A lysine on a short, serine-rich loop stood at the centre of this site on methionyl-tRNA formyltransferase from Bacillota, with methionines nearby and a few glutamates further along. The target sequence, which may be only one domain of the protein, was: MNIEIEPLFTERVDFDTFSKSDLRAVKIVNCEEVPKSSKLLKFTLDDGTNDERIILSGIKEFYRPEELIGKNVIAILNLPPRNMMGMESNGMLLSFECKVDGKEIVKLSFIDDGVIPGSKLY

The starting binder was a nanobody: QVQLVESGGGLVQAGGSLRLSCAASGFTISSADTRWYRQAPGKEREWVAAILSTDGGTYYADSVKGRFTISRDNAKNTVYLQMNSLKPEDTAVYYCNVDFLTRFGQIEEYWGQGTQVTVSA

Numbering is sequential along each chain and follows no antibody scheme. Every structure and binding outcome here was computed, and none was measured.

At the start, the nanobody's Asp33 in CDR1 formed a salt bridge with that lysine, Lys39, and hydrogen bonds with the target's Ser38. Its Arg35 reached the target's Lys36 backbone and Met85, while CDR2 lay along the same lysine-bearing loop. CDR3 stretched across the target's Gly58, Arg82 and Met92 to Glu6 and Glu97.

The first step paired T54V in CDR2 with G105R in CDR3 and ranked better. Val54 rested against the target's Ser38, as threonine had. Gly105 had offered only a backbone hydrogen bond to the target's Gly58. Arginine kept it, bonded further to that backbone, lay along Ile59 and Phe62, and formed salt bridges with the target's Glu61 and Glu104. A long cationic side chain suits such a greasy patch edged with acids, so it was the likelier contributor, although neither swap was tested alone. This became the current lead.

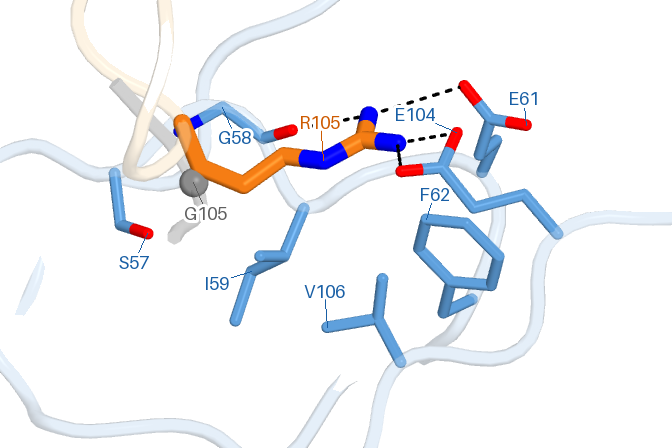
G105R is shown by the target's Gly58, Ile59, Glu61, Phe62 and Glu104, with the old side chain gray, the new one orange and target residues blue. Here and below, any dashes link polar atoms that lie close in one sampled model; a bond that most other predictions lack is treated as absent in the text.

Next came L52F, L101P, Q106V and E109L, which together ranked far worse. Phe52 spread across the target's Lys36 to Ser38, but in CDR3 Pro101 lost the target's Gly58, Val106 traded Met92 for Arg82, and Leu109 could not make glutamate's hydrogen bond to the Met85 backbone. The binder's Arg105 also exchanged Glu61 for Glu97. The blame could not be assigned to any one swap.

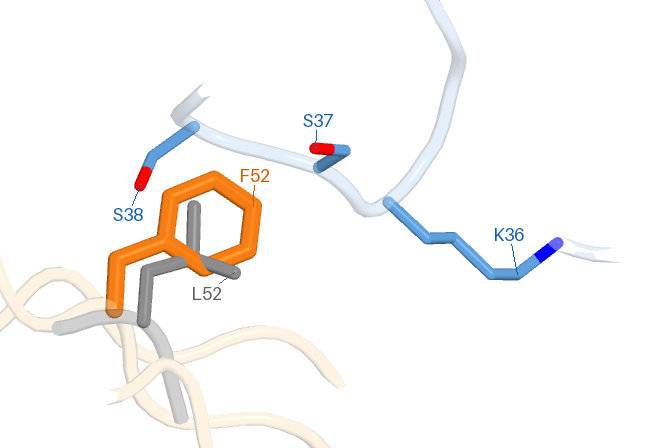
L52F is shown beside the target's Lys36, Ser37 and Ser38.

The combination of R35G, L52P, Y59F and F100Y also ranked far worse, and the nanobody could not be placed reliably. There were thus no new contacts to read. Glycine removed the side chain that had reached the target's Lys36 and Met85, and proline may have distorted CDR2, but both explanations are inferences.

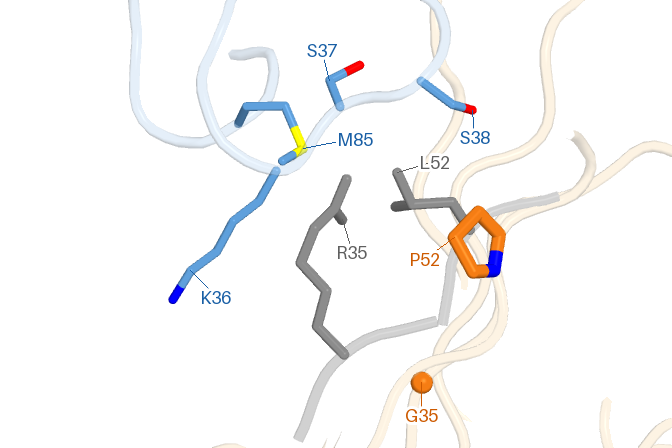
L52P and R35G are shown with the target's Lys36, Ser37, Ser38 and Met85.

On its own, L52T ranked worse. Threonine still touched the target's Ser38, as leucine had, so the contacts did not explain the drop. A shorter, more polar side chain may simply cover this loop less well.

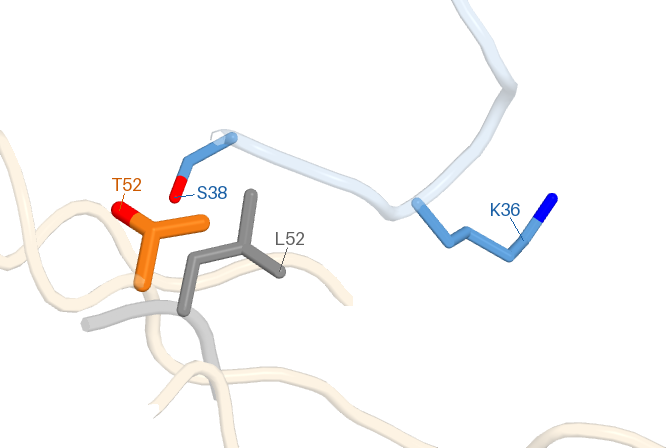
L52T is shown near the target's Lys36 and Ser38.

L101P, now tried alone, ranked worse than the current lead. Leucine had lain against the target's Lys39 and Gly58, whereas proline reached only Lys39. The binder's Asp33 and Asp99 both lost their salt bridges to that lysine, though CDR2 gained backbone hydrogen bonds to Ser38. Leucine probably helped hold the lysine where the aspartates could meet it.

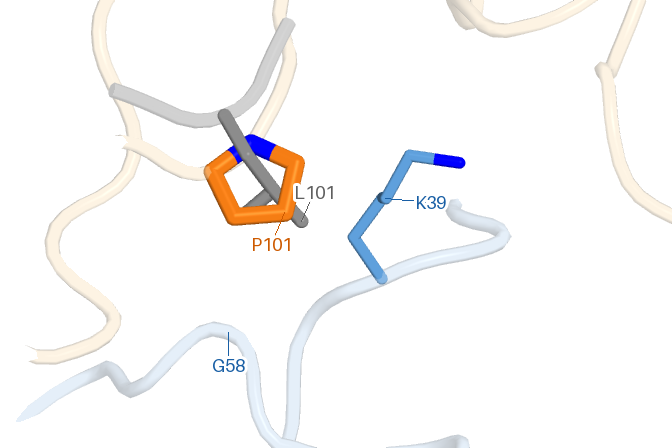
L101P is shown with the target's Lys39 and Gly58.

With T34S in CDR1, the ranking stayed about the same. Neither threonine nor serine made a lasting contact with the target, so the lost methyl group apparently mattered little. The swap was not kept.

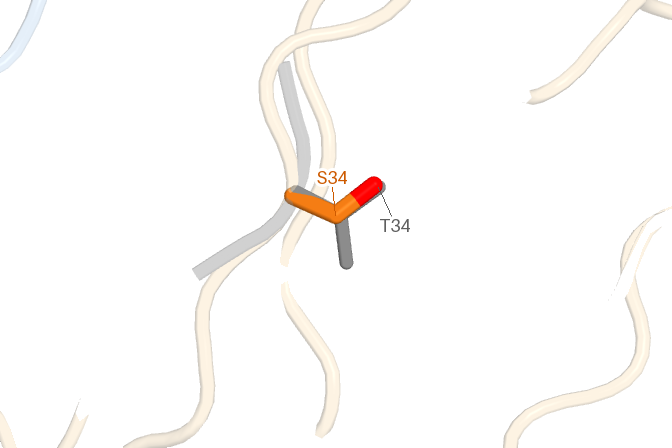
T34S is shown with no target residue close enough to draw.

The step to L101K ranked far worse. Lysine gave up leucine's contacts with the target's Lys39 and Gly58 and formed salt bridges with the target's Glu61 and Glu104 instead. Meanwhile the binder's Arg105 lost Glu61, Phe62 and a hydrogen bond to Gly58, and picked up Glu97. The two cations seem to have competed for one acidic patch, and the new salt bridges did not make up for the lost nonpolar contact.

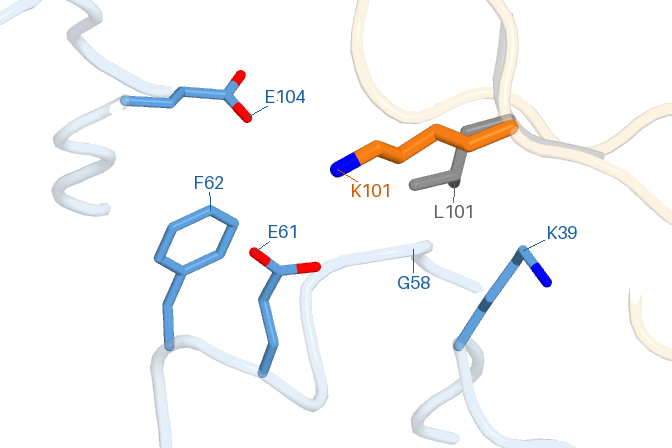
L101K is shown among the target's Lys39, Gly58, Glu61, Phe62 and Glu104.

Back in CDR2, L52N ranked far worse. Asparagine still met the target's Ser38, so again the contacts said little. It is close to leucine in size but polar, and covering an amide without giving it a hydrogen-bond partner could be costly.

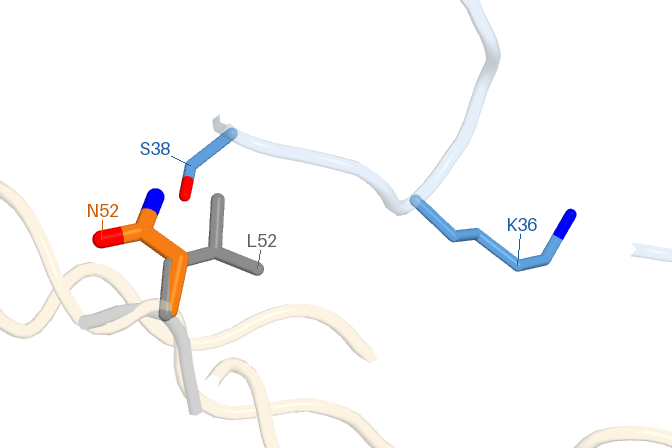
L52N is shown next to the target's Lys36 and Ser38.

S31N in CDR1 left the ranking essentially unchanged. This position bonded to the target's Lys39 through its own backbone, which asparagine did just as serine had. The current lead stood.

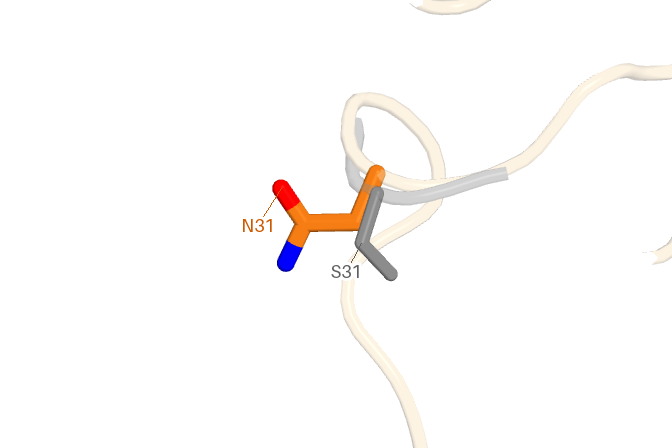
S31N is shown without target residues, none being near enough to draw.

For S53I in CDR2, the result was again about level. Serine's hydrogen bonds to the target's Ser38 and Lys39 gave way to a backbone hydrogen bond and nonpolar contact with Ser38, while the neighbouring Val54 lost touch with that serine. The gains and losses presumably cancelled, and Ser53 stayed.

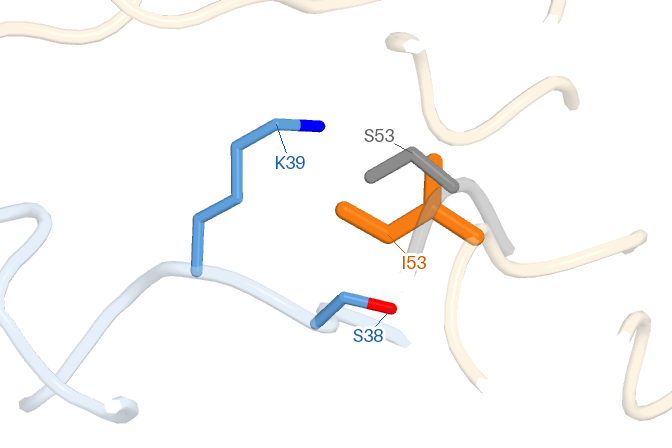
S53I is shown beside the target's Ser38 and Lys39.

Together, R35P, L101F, R105S and Q106N ranked far worse and left no dependable model of the complex. The original side chains had engaged the target's Lys36 and Met85, Lys39 and Gly58, the acidic patch, and Met84 and Met92, respectively. With so much of the interface altered at once, no single cause could be identified.

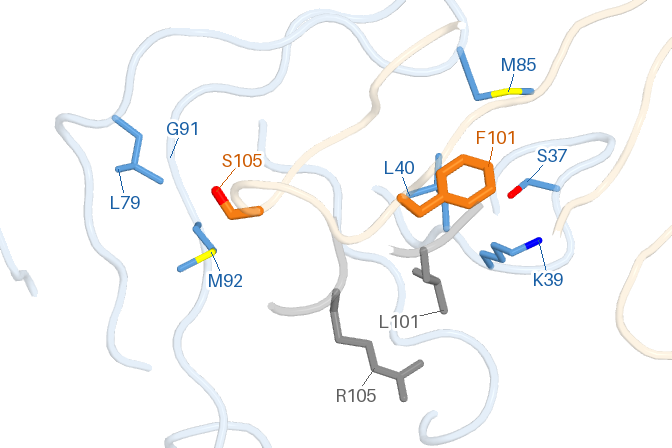
R105S and L101F are laid onto the earlier design's pose, with target residues including Lys39, Leu40, Met85 and Met92.

The pair L52A and F100M ranked worse. Alanine only grazed the target's Ser38, and methionine in CDR3 lost the faint contact that phenylalanine had made with Lys39. Losing leucine's bulk would fit the earlier results at position 52, but the effects of the swaps could not be separated.

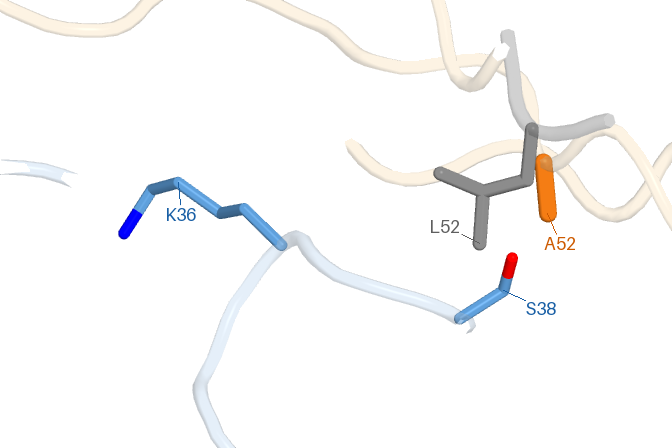
L52A is shown near the target's Lys36 and Ser38.

Combining V54N with R105K made no real difference to the ranking, and neither was kept. Asn54 sat against the target's Ser38 as valine had. Lys105 retained the backbone bond to Gly58, the contact with Ile59 and the salt bridge to the target's Glu104, but let go of Glu61 and Phe62. A long, positive side chain may therefore matter more here than arginine's full set of contacts.

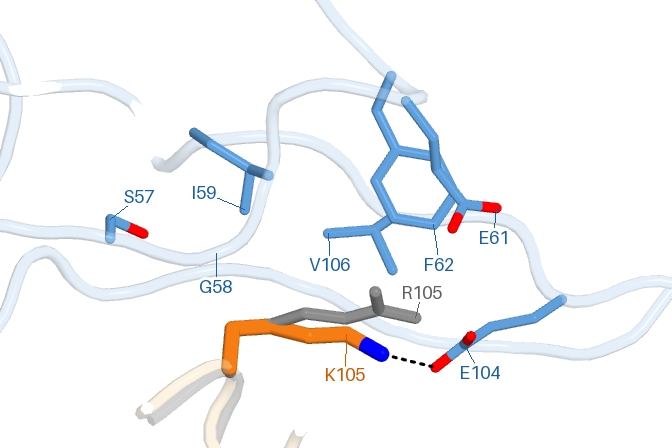
R105K is shown with the target's Gly58, Ile59, Glu61, Phe62 and Glu104.

The single swap I107L in CDR3 ranked better. Leucine kept isoleucine's contacts with the target's Lys39, Leu40 and Met84, along with the backbone hydrogen bond to Arg82, and additionally reached Met85. Moving the branch one carbon outward probably fitted this hydrophobic hollow more closely. The binder's Ser53 lost its bond to Lys39 and Glu108 its salt bridge to Arg82, yet the design became the current lead.

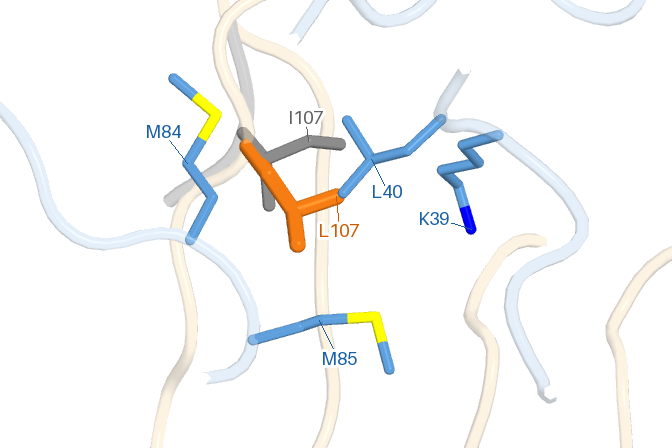
I107L is shown among the target's Lys39, Leu40, Met84 and Met85.

A step comprising D33N, S53E, F104Y and R105L ranked far worse. Asn33 lost aspartate's bonds to the target's Ser38 and Lys39, although Glu53 did bond to Ser38. Tyr104 only brushed the target's Met92, and Leu105 kept the backbone bond to Gly58 but could not pair with the glutamates. The binder's Arg35 and Trp47 also came away from Lys36. Removing charges from both ends of the interface was a plausible cause, though no swap was isolated.

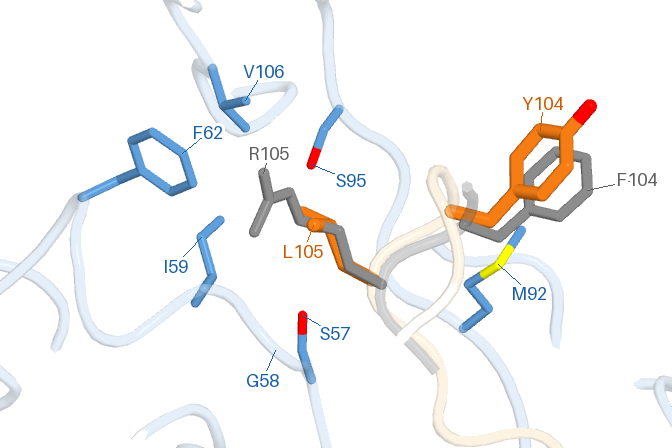
R105L and F104Y are shown with target residues including Gly58, Ile59, Phe62 and Met92.

S31I, F100L, T102N and E108D, made together, ranked better and were carried forward. Ile31 preserved the backbone bond to the target's Lys39, Leu100 stayed clear of the target like its predecessor, and Asn102 came just within reach of Arg82. The clearest change was Asp108, which formed a salt bridge with Arg82 where the longer glutamate had made only glancing contact. The binder's Arg105 also gained the target's Val106, while Glu109 lost its bond to the Met85 backbone. The salt bridge may explain the improvement, but the credit belongs to the group.

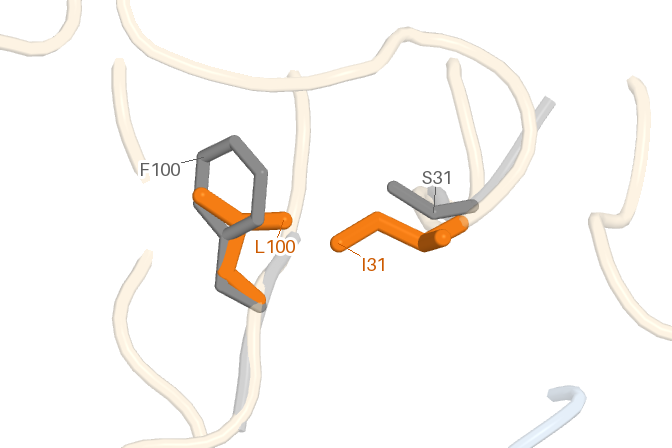
S31I and F100L are shown with no target residue within drawing range.

That design was the best overall, carrying S31I, T54V, F100L, T102N, G105R, I107L and E108D. It ranked far better than the start, and its interface was predicted with confidence. Its sequence was: QVQLVESGGGLVQAGGSLRLSCAASGFTISIADTRWYRQAPGKEREWVAAILSVDGGTYYADSVKGRFTISRDNAKNTVYLQMNSLKPEDTAVYYCNVDLLNRFRQLDEYWGQGTQVTVSA

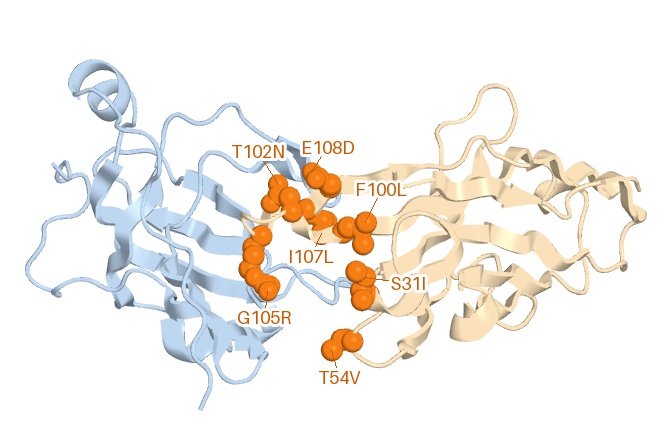
The whole final complex is shown with the target pale blue, the binder pale orange and the side chains that differ from the start as orange spheres.

For this target, the predictions favored a binder that surrounds Lys39 with both charge and hydrocarbon: aspartates at binder positions 33 and 99 for its amino group, and leucines at 101 and 107 along its stem, with Leu107 also meeting the target's Leu40, Met84 and Met85. They favored leucine at 52, beside the target's Lys36 to Ser38, and a long cation at 105, facing the target's Glu61 and Glu104. The best design also had Asp108 opposite Arg82, Arg35 at the Lys36 backbone, and Phe104 and Gln106 against Met92, though none of these was tested singly. Binder positions 31, 34, 53 and 54 appeared tolerant of the swaps tried. The changes to avoid were small or polar residues at 52, proline or lysine at 101 and, on less direct evidence, loss of the charged side chains at 33, 35 and 105.